Designing a minibinder against YycN

The target was the putative N-acetyltransferase YycN from Gammaproteobacteria.

Target sequence: MNFTIIPIREEYIDSYWQALDSVAREQKYLAFLKGPPLEMTRDFVKQNLKGNWPHLIALHEEEVIGWCDISSLDRPVFAHIGSLGIGVRAAFRGLGVGKALLAEALKQAREKGLTRIELTVREHNKTARALYQQFGFVVEGIHKNAVCIDGRYENHLSMALLYA

Starting binder sequence: SRPERMSRRELERLQEKIFHYLEWLGYDIRELRRMSREELEEEFGPDTVRRRFPGFSMAPQFFDQNFDEIIYLLLHFP

Here is the predicted structure of the unmutated complex.
Amino acid sequence: MNFTIIPIREEYIDSYWQALDSVAREQKYLAFLKGPPLEMTRDFVKQNLKGNWPHLIALHEEEVIGWCDISSLDRPVFAHIGSLGIGVRAAFRGLGVGKALLAEALKQAREKGLTRIELTVREHNKTARALYQQFGFVVEGIHKNAVCIDGRYENHLSMALLYA
Amino acid sequence: SRPERMSRRELERLQEKIFHYLEWLGYDIRELRRMSREELEEEFGPDTVRRRFPGFSMAPQFFDQNFDEIIYLLLHFP
């Protein structure tokens, strides 16, 4: 049950992708239903490293079991905003991994000078919503019928954390 | 690097990578190839991409970093 939170390194990209793909294929949590192409995932990681954006992984026995990334666009009007992505492999949920990842990522985002952190979450994901609310995220909107999975529409919530 | 200076082989590899990701994102390459440059610039603009892929920073980053390559491949490379 031991895990370590570290900044992502290139040597863990393949394991990170496997964690991302695993969570995406559950089709319950993420805005996409399978992992992106590995090369695009590699490029995203390298871009975050180059920009010194928070991109943390949780390791268990040298395998990635969770992640949290916060990054912004290269547009001045959006430079104060961080967009947050987070996930934890199914077998490792309920053990404080997501909370530990989120706490460290938000600390780094604040140190970097971001003043607004935003995310989307499936409306039915009450566990994740409760976690985000504990950290001060508030709901700003509902994207009705944001995804359709097996003929069933699901809503997304937009949430944001604002620093004073 | 600029696509005008790439070899045919380099462009073929780049196209395969980029079109694979566009298709993963849900775009139809044939439909994109029928668009004007101005329509593509609007389609791949950060506001449009953010509305289409909310909370998914990998998508707007991809378009921001590969814009010239994507446009060149769609309009000028068969």

All structures and effects on binding described here were predicted by a model, not measured in a laboratory.

Trial 1 applied Tyr21→Gln + Pro60→Arg to the starting binder, and the design ranked higher. On the binder's first helix, Gln21 lay against target Pro37 and Met40, as the tyrosine had. On the fifth helix, Arg60 kept proline's contact with target Leu73 and added a hydrogen bond to Ser83, which a proline side chain cannot make. Either edit may have helped, and this design became the reference, the running best on which edits were made.

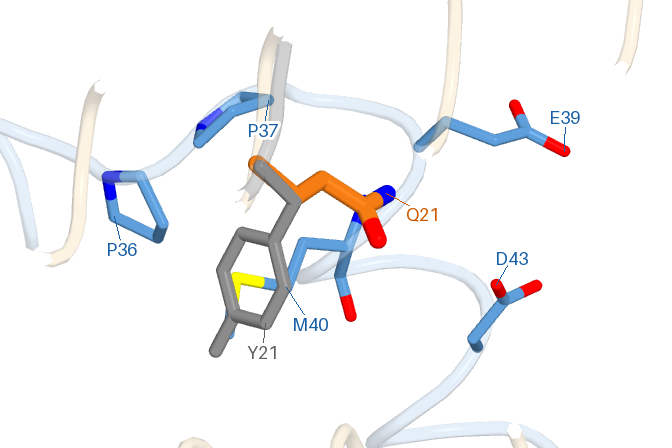
Binder Tyr21→Gln, with the old side chain gray, the new one orange, and target residues including Pro37 and Met40 blue. Throughout, dashed lines are the polar contacts of just the one model drawn; the discussion ignores those that don't recur across predictions.

In trial 2, Asp47→Asn + Gln65→Glu left predicted affinity about the same. Neutralizing position 47, on the binder's fourth helix, removed a salt bridge to target Arg75, while Glu65 stayed against target Gln47. That bridge seemed dispensable, and the reference stood.

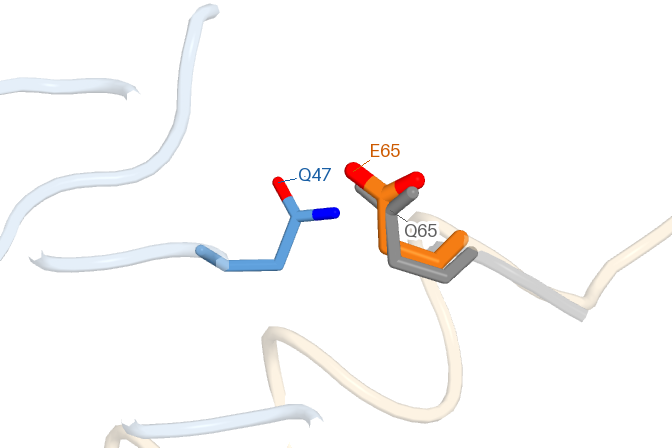
Binder Gln65→Glu beside target Gln47.

With Met58→Ala + Ala59→Gly, trial 3 underperformed in silico. Met58 had reached from the binder's fifth helix to target Pro36, Met40 and Phe44, whereas alanine reached only Phe44. Gly59 lost a faint contact with target Met40. Less buried hydrophobic surface could explain the drop, as could glycine's tendency to loosen a helix.

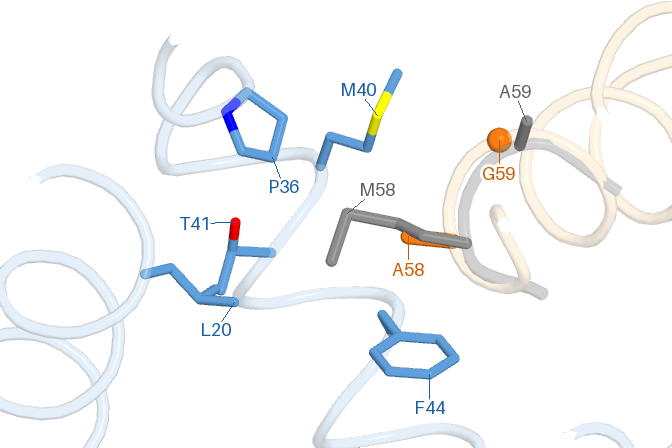
Binder Met58→Ala + Ala59→Gly near target Pro36, Met40 and Phe44.

Trial 4, Asp47→Arg + Met58→Asn, ranked far lower. Reversing the charge at binder position 47 ended the salt bridge with target Arg75 and may have introduced repulsion. Asn58 lost target Pro36 and set a polar amide against Met40 and Phe44, oily side chains that offer little in exchange for the water an amide must shed.

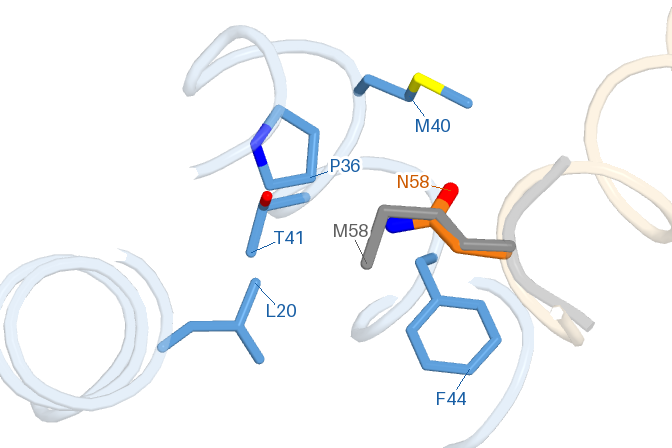
Binder Met58→Asn among target Pro36, Met40 and Phe44.

Trial 5 made Trp24→Leu + Leu25→Met in the first helix, and predicted affinity decreased sharply. The binder's tryptophan had covered target Phe32, the loop from Lys34 to Pro37, and Met40, while hydrogen bonding to the loop's backbone. Leucine retained only Pro37. Since Met25 still met target Met40, losing the broad ring was the likelier cause, and new contacts from binder Pro54 and Gly55 did not compensate.

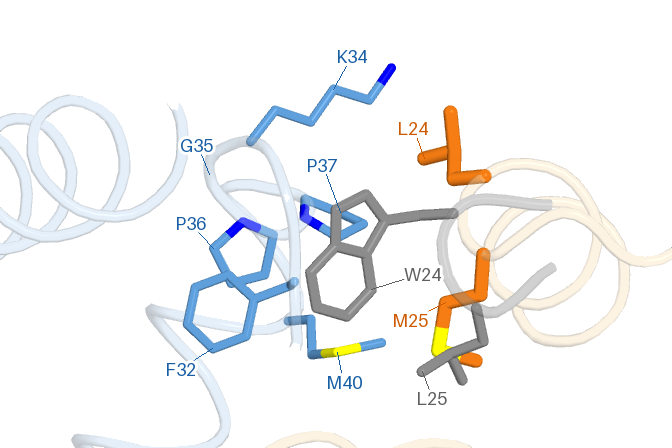
Binder Trp24→Leu + Leu25→Met with target Phe32, Lys34 to Pro37, and Met40.

Phe56→Tyr + Ser57→Asn ranked about level with the reference in trial 6. The aromatic ring at binder loop position 56 still rested on target Phe32. Asn57 traded serine's hydrogen bond to target Ser71 for bonds to Asp69 and Ser83, while binder Trp24 lost its bond to the backbone of target Lys34. The rearrangement brought no clear gain and was not kept.

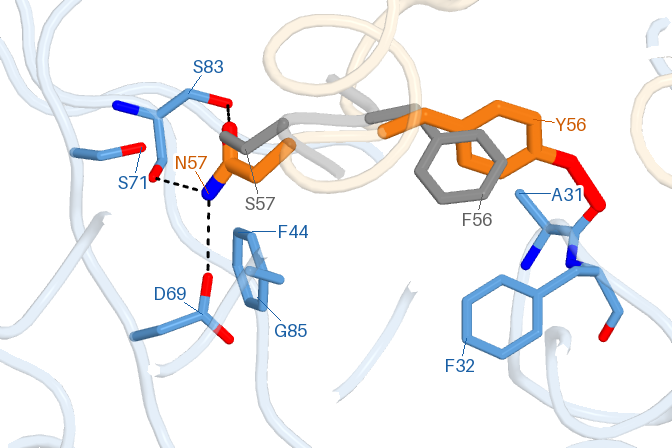
Binder Phe56→Tyr + Ser57→Asn near target Phe32, Asp69, Ser71 and Ser83.

Trial 7 combined Gln21→Met + Met58→Pro and ranked lower. Met21 held target Met40 but lost Pro37, and Pro58 kept only target Phe44. Binder Trp24 and Leu25 also lost contact with target Met40. Proline is short and constrains the backbone, so it may have both underfilled the hydrophobic patch and shifted the nearby fit.

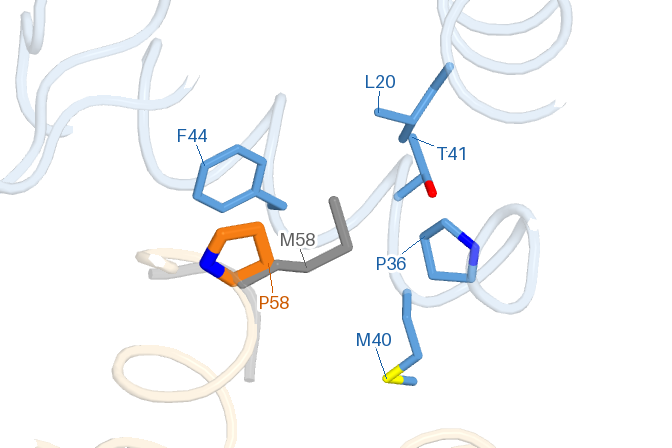
Binder Met58→Pro beside target Pro36, Met40 and Phe44.

For trial 8, Pro46→Glu + Arg60→Tyr, the ranking hardly moved. Glu46, on the fourth helix, gained a salt bridge to target Arg75. Tyr60 stayed against target Leu73 but gave up the hydrogen bond to Ser83. The gain and loss may have cancelled, or neither mattered much, and the reference was retained.

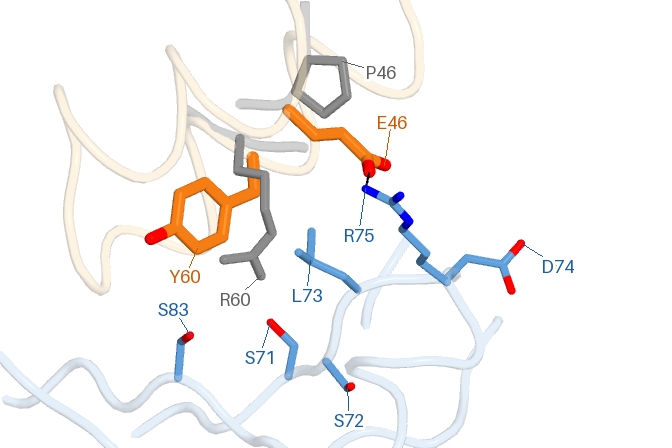
Binder Pro46→Glu + Arg60→Tyr with target Leu73, Arg75 and Ser83.

Trial 9 introduced Trp24→Arg + Asp64→Asn and underperformed in silico by a wide margin. Like leucine before it, Arg24 touched only target Pro37, suggesting that length and hydrogen bond donors could not replace an aromatic face along this loop. Asn64 removed a negative charge from beside target Asp74, but any benefit was outweighed.

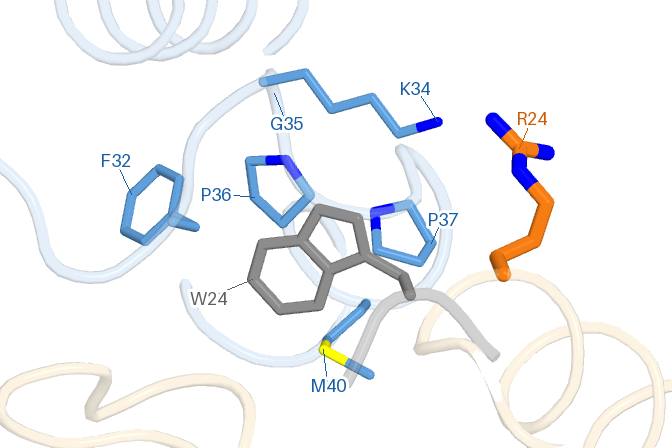
Binder Trp24→Arg alongside target Lys34, Gly35, Pro36 and Pro37.

After Gln21→Leu + Phe56→Leu in trial 10, predicted affinity decreased. Leu21 still touched target Pro37 and Met40, and Leu56 still touched target Phe32, so the direct contacts did not explain the result. Leucine may simply fit against Phe32 less well than another ring does. Elsewhere, binder Trp24 lost its bond to target Lys34, though that had happened without a net penalty in trial 6.

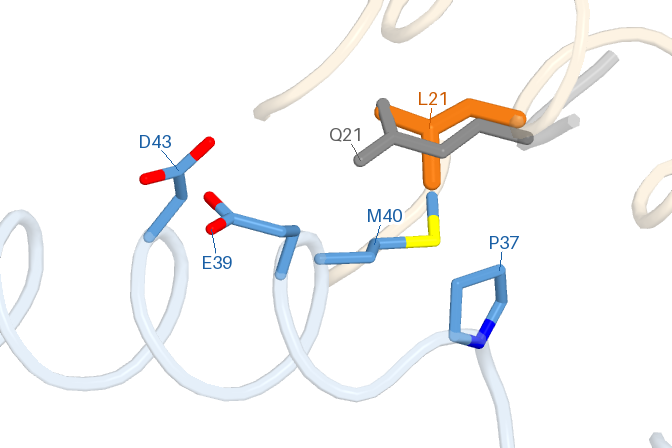
Binder Gln21→Leu near target Pro37 and Met40.

In trial 11, Ala59→Ile + Phe62→Trp ranked much lower. Ile59 made no lasting target contact, Trp62 met target Met40 as phenylalanine had, and binder Leu25 lost its hold on that methionine. These modest changes hardly accounted for so large a drop. The added bulk may have crowded the binder's own helices.

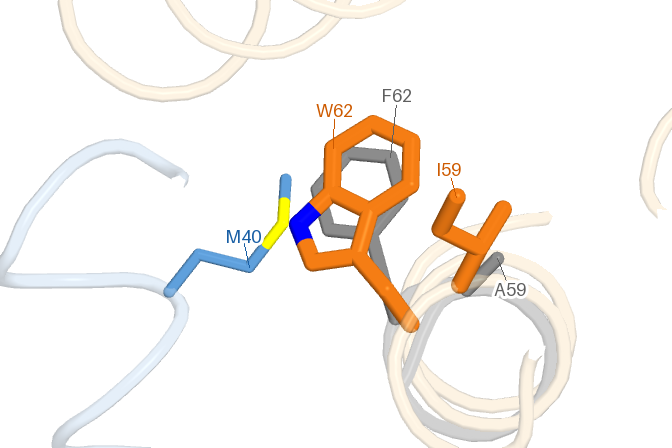
Binder Ala59→Ile + Phe62→Trp beside target Met40.

Trial 12, Leu25→Phe + Phe56→Arg, underperformed the reference in silico. The partners were unchanged, with Phe25 on target Met40 and Arg56 on target Phe32, leaving the cause uncertain. A preference for a ring at binder position 56 would fit the tyrosine, leucine and arginine results, although extra bulk at position 25 could also have hurt.

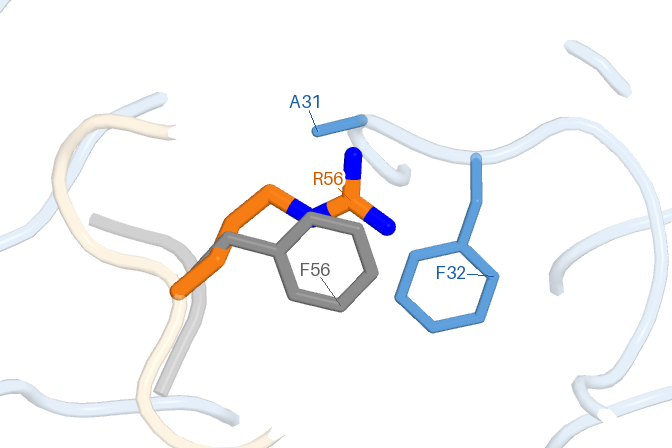
Binder Phe56→Arg next to target Ala31 and Phe32.

Ala59→Glu + Asp64→Glu decreased predicted affinity in trial 13. Glu59 only grazed target Phe32 and Met40, Glu64 lay against target Leu73, and binder Phe56 lost its contact with target Phe32. A carboxylate beside these hydrophobic residues was plausibly costly, especially if it disturbed the neighboring aromatic pair.

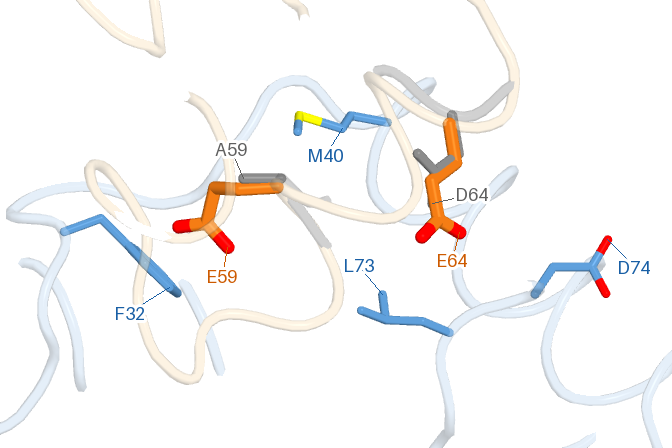
Binder Ala59→Glu + Asp64→Glu with target Phe32, Met40, Leu73 and Asp74.

Trial 14 tested Arg50→Asn + Gln61→Tyr, and predicted affinity held roughly steady. Tyr61 extended its contacts to target Ser71 and the backbone of Ser72. However, Asn50 lost arginine's salt bridge to target Glu118, and binder Ser57 and Arg60 lost hydrogen bonds. The changes may have offset each other, and neither edit was carried forward.

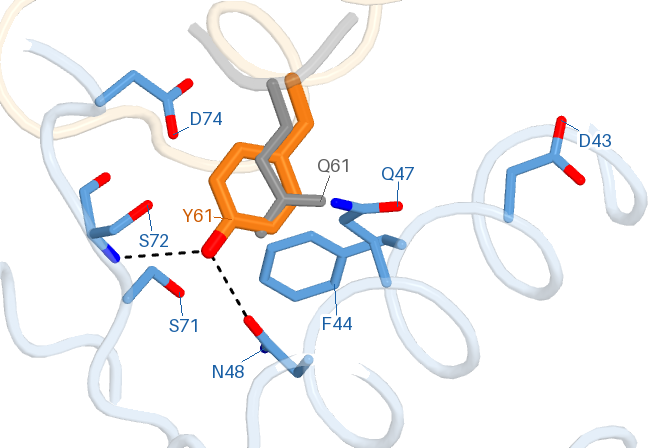
Binder Gln61→Tyr among target Phe44, Gln47, Asn48, Ser71 and Ser72.

With Trp24→Tyr + Asp64→His, trial 15 outperformed the reference in silico. Tyr24 gave up target Phe32 but still covered Lys34 to Pro37 and Met40, and it hydrogen bonded to the Lys34 backbone. Like tryptophan, tyrosine combines a flat ring with a donor. His64 rested against target Asp74, replacing a close pairing of negative charges. Relief of that repulsion may have helped, though neither edit was tested alone. Both entered the reference.

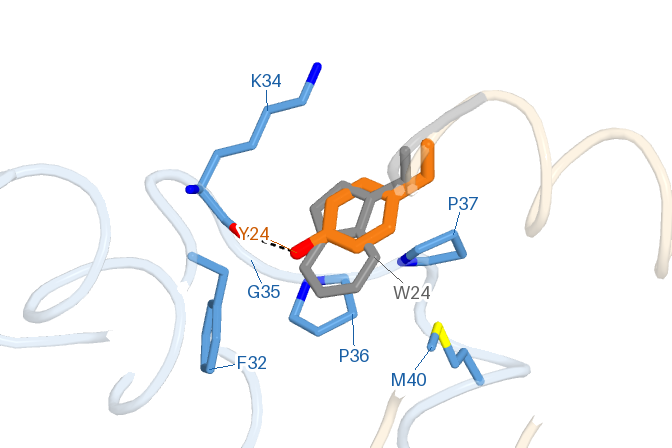
Binder Trp24→Tyr with target Phe32, Lys34 to Pro37, and Met40.

Trial 16 added His20→Glu + Gln61→Ser and ranked higher than that new reference. Glu20 kept histidine's contact with target Pro37, while Ser61 kept target Phe44 and let go of Gln47. Elsewhere, binder Met58 now reached target Leu20 and Phe32, and binder Arg60 gained a hydrogen bond to target Ser71. The smaller serine may have let the fifth helix settle more closely, although Glu20 could have contributed. Both edits were kept.

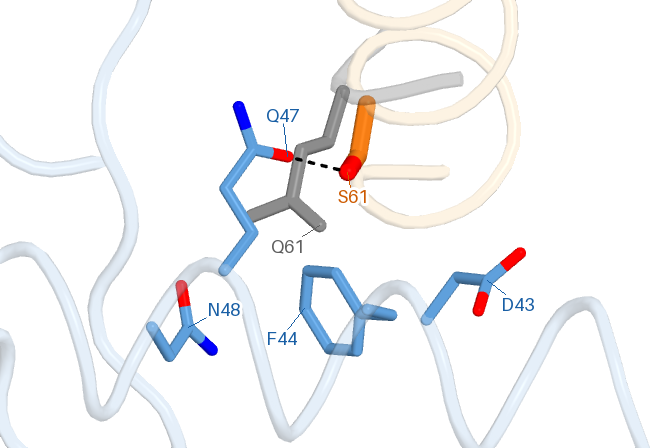
Binder Gln61→Ser near target Phe44, Gln47 and Asn48.

The best design overall carried His20→Glu + Tyr21→Gln + Trp24→Tyr + Pro60→Arg + Gln61→Ser + Asp64→His. It ranked far higher than the start, and its interface was predicted with confidence.

Final binder sequence: SRPERMSRRELERLQEKIFEQLEYLGYDIRELRRMSREELEEEFGPDTVRRRFPGFSMARSFFHQNFDEIIYLLLHFP

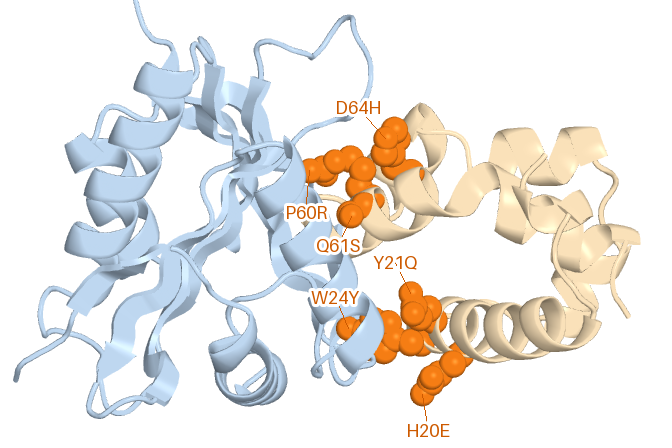
The final complex, with the target pale blue, the binder pale orange, and side chains that differ from the start as orange spheres.

Because edits came in pairs, each position's needs remain inferences. The predictions favored an aromatic ring with a hydrogen bond donor at binder position 24, lying along target Lys34 to Pro37. They also favored methionine at 58, reaching the hydrophobic patch around target Pro36 and Phe44, and phenylalanine or tyrosine at 56 against target Phe32. Around that core, the best design had glutamine at 21, glutamate at 20, a small serine at 61 and histidine at 64 beside target Asp74. Arginine or tyrosine served at 60 against target Leu73, and individual salt bridges from the fourth helix seemed to matter less.

The predictions disfavored designs with nonaromatic residues at binder positions 24 or 56, shorter side chains at 58, or replacements for Leu25 or Ala59. Arginine at 47, tryptophan at 62, and leucine or methionine at 21 also appeared only in lower-ranking designs, though their partner edits may have been responsible.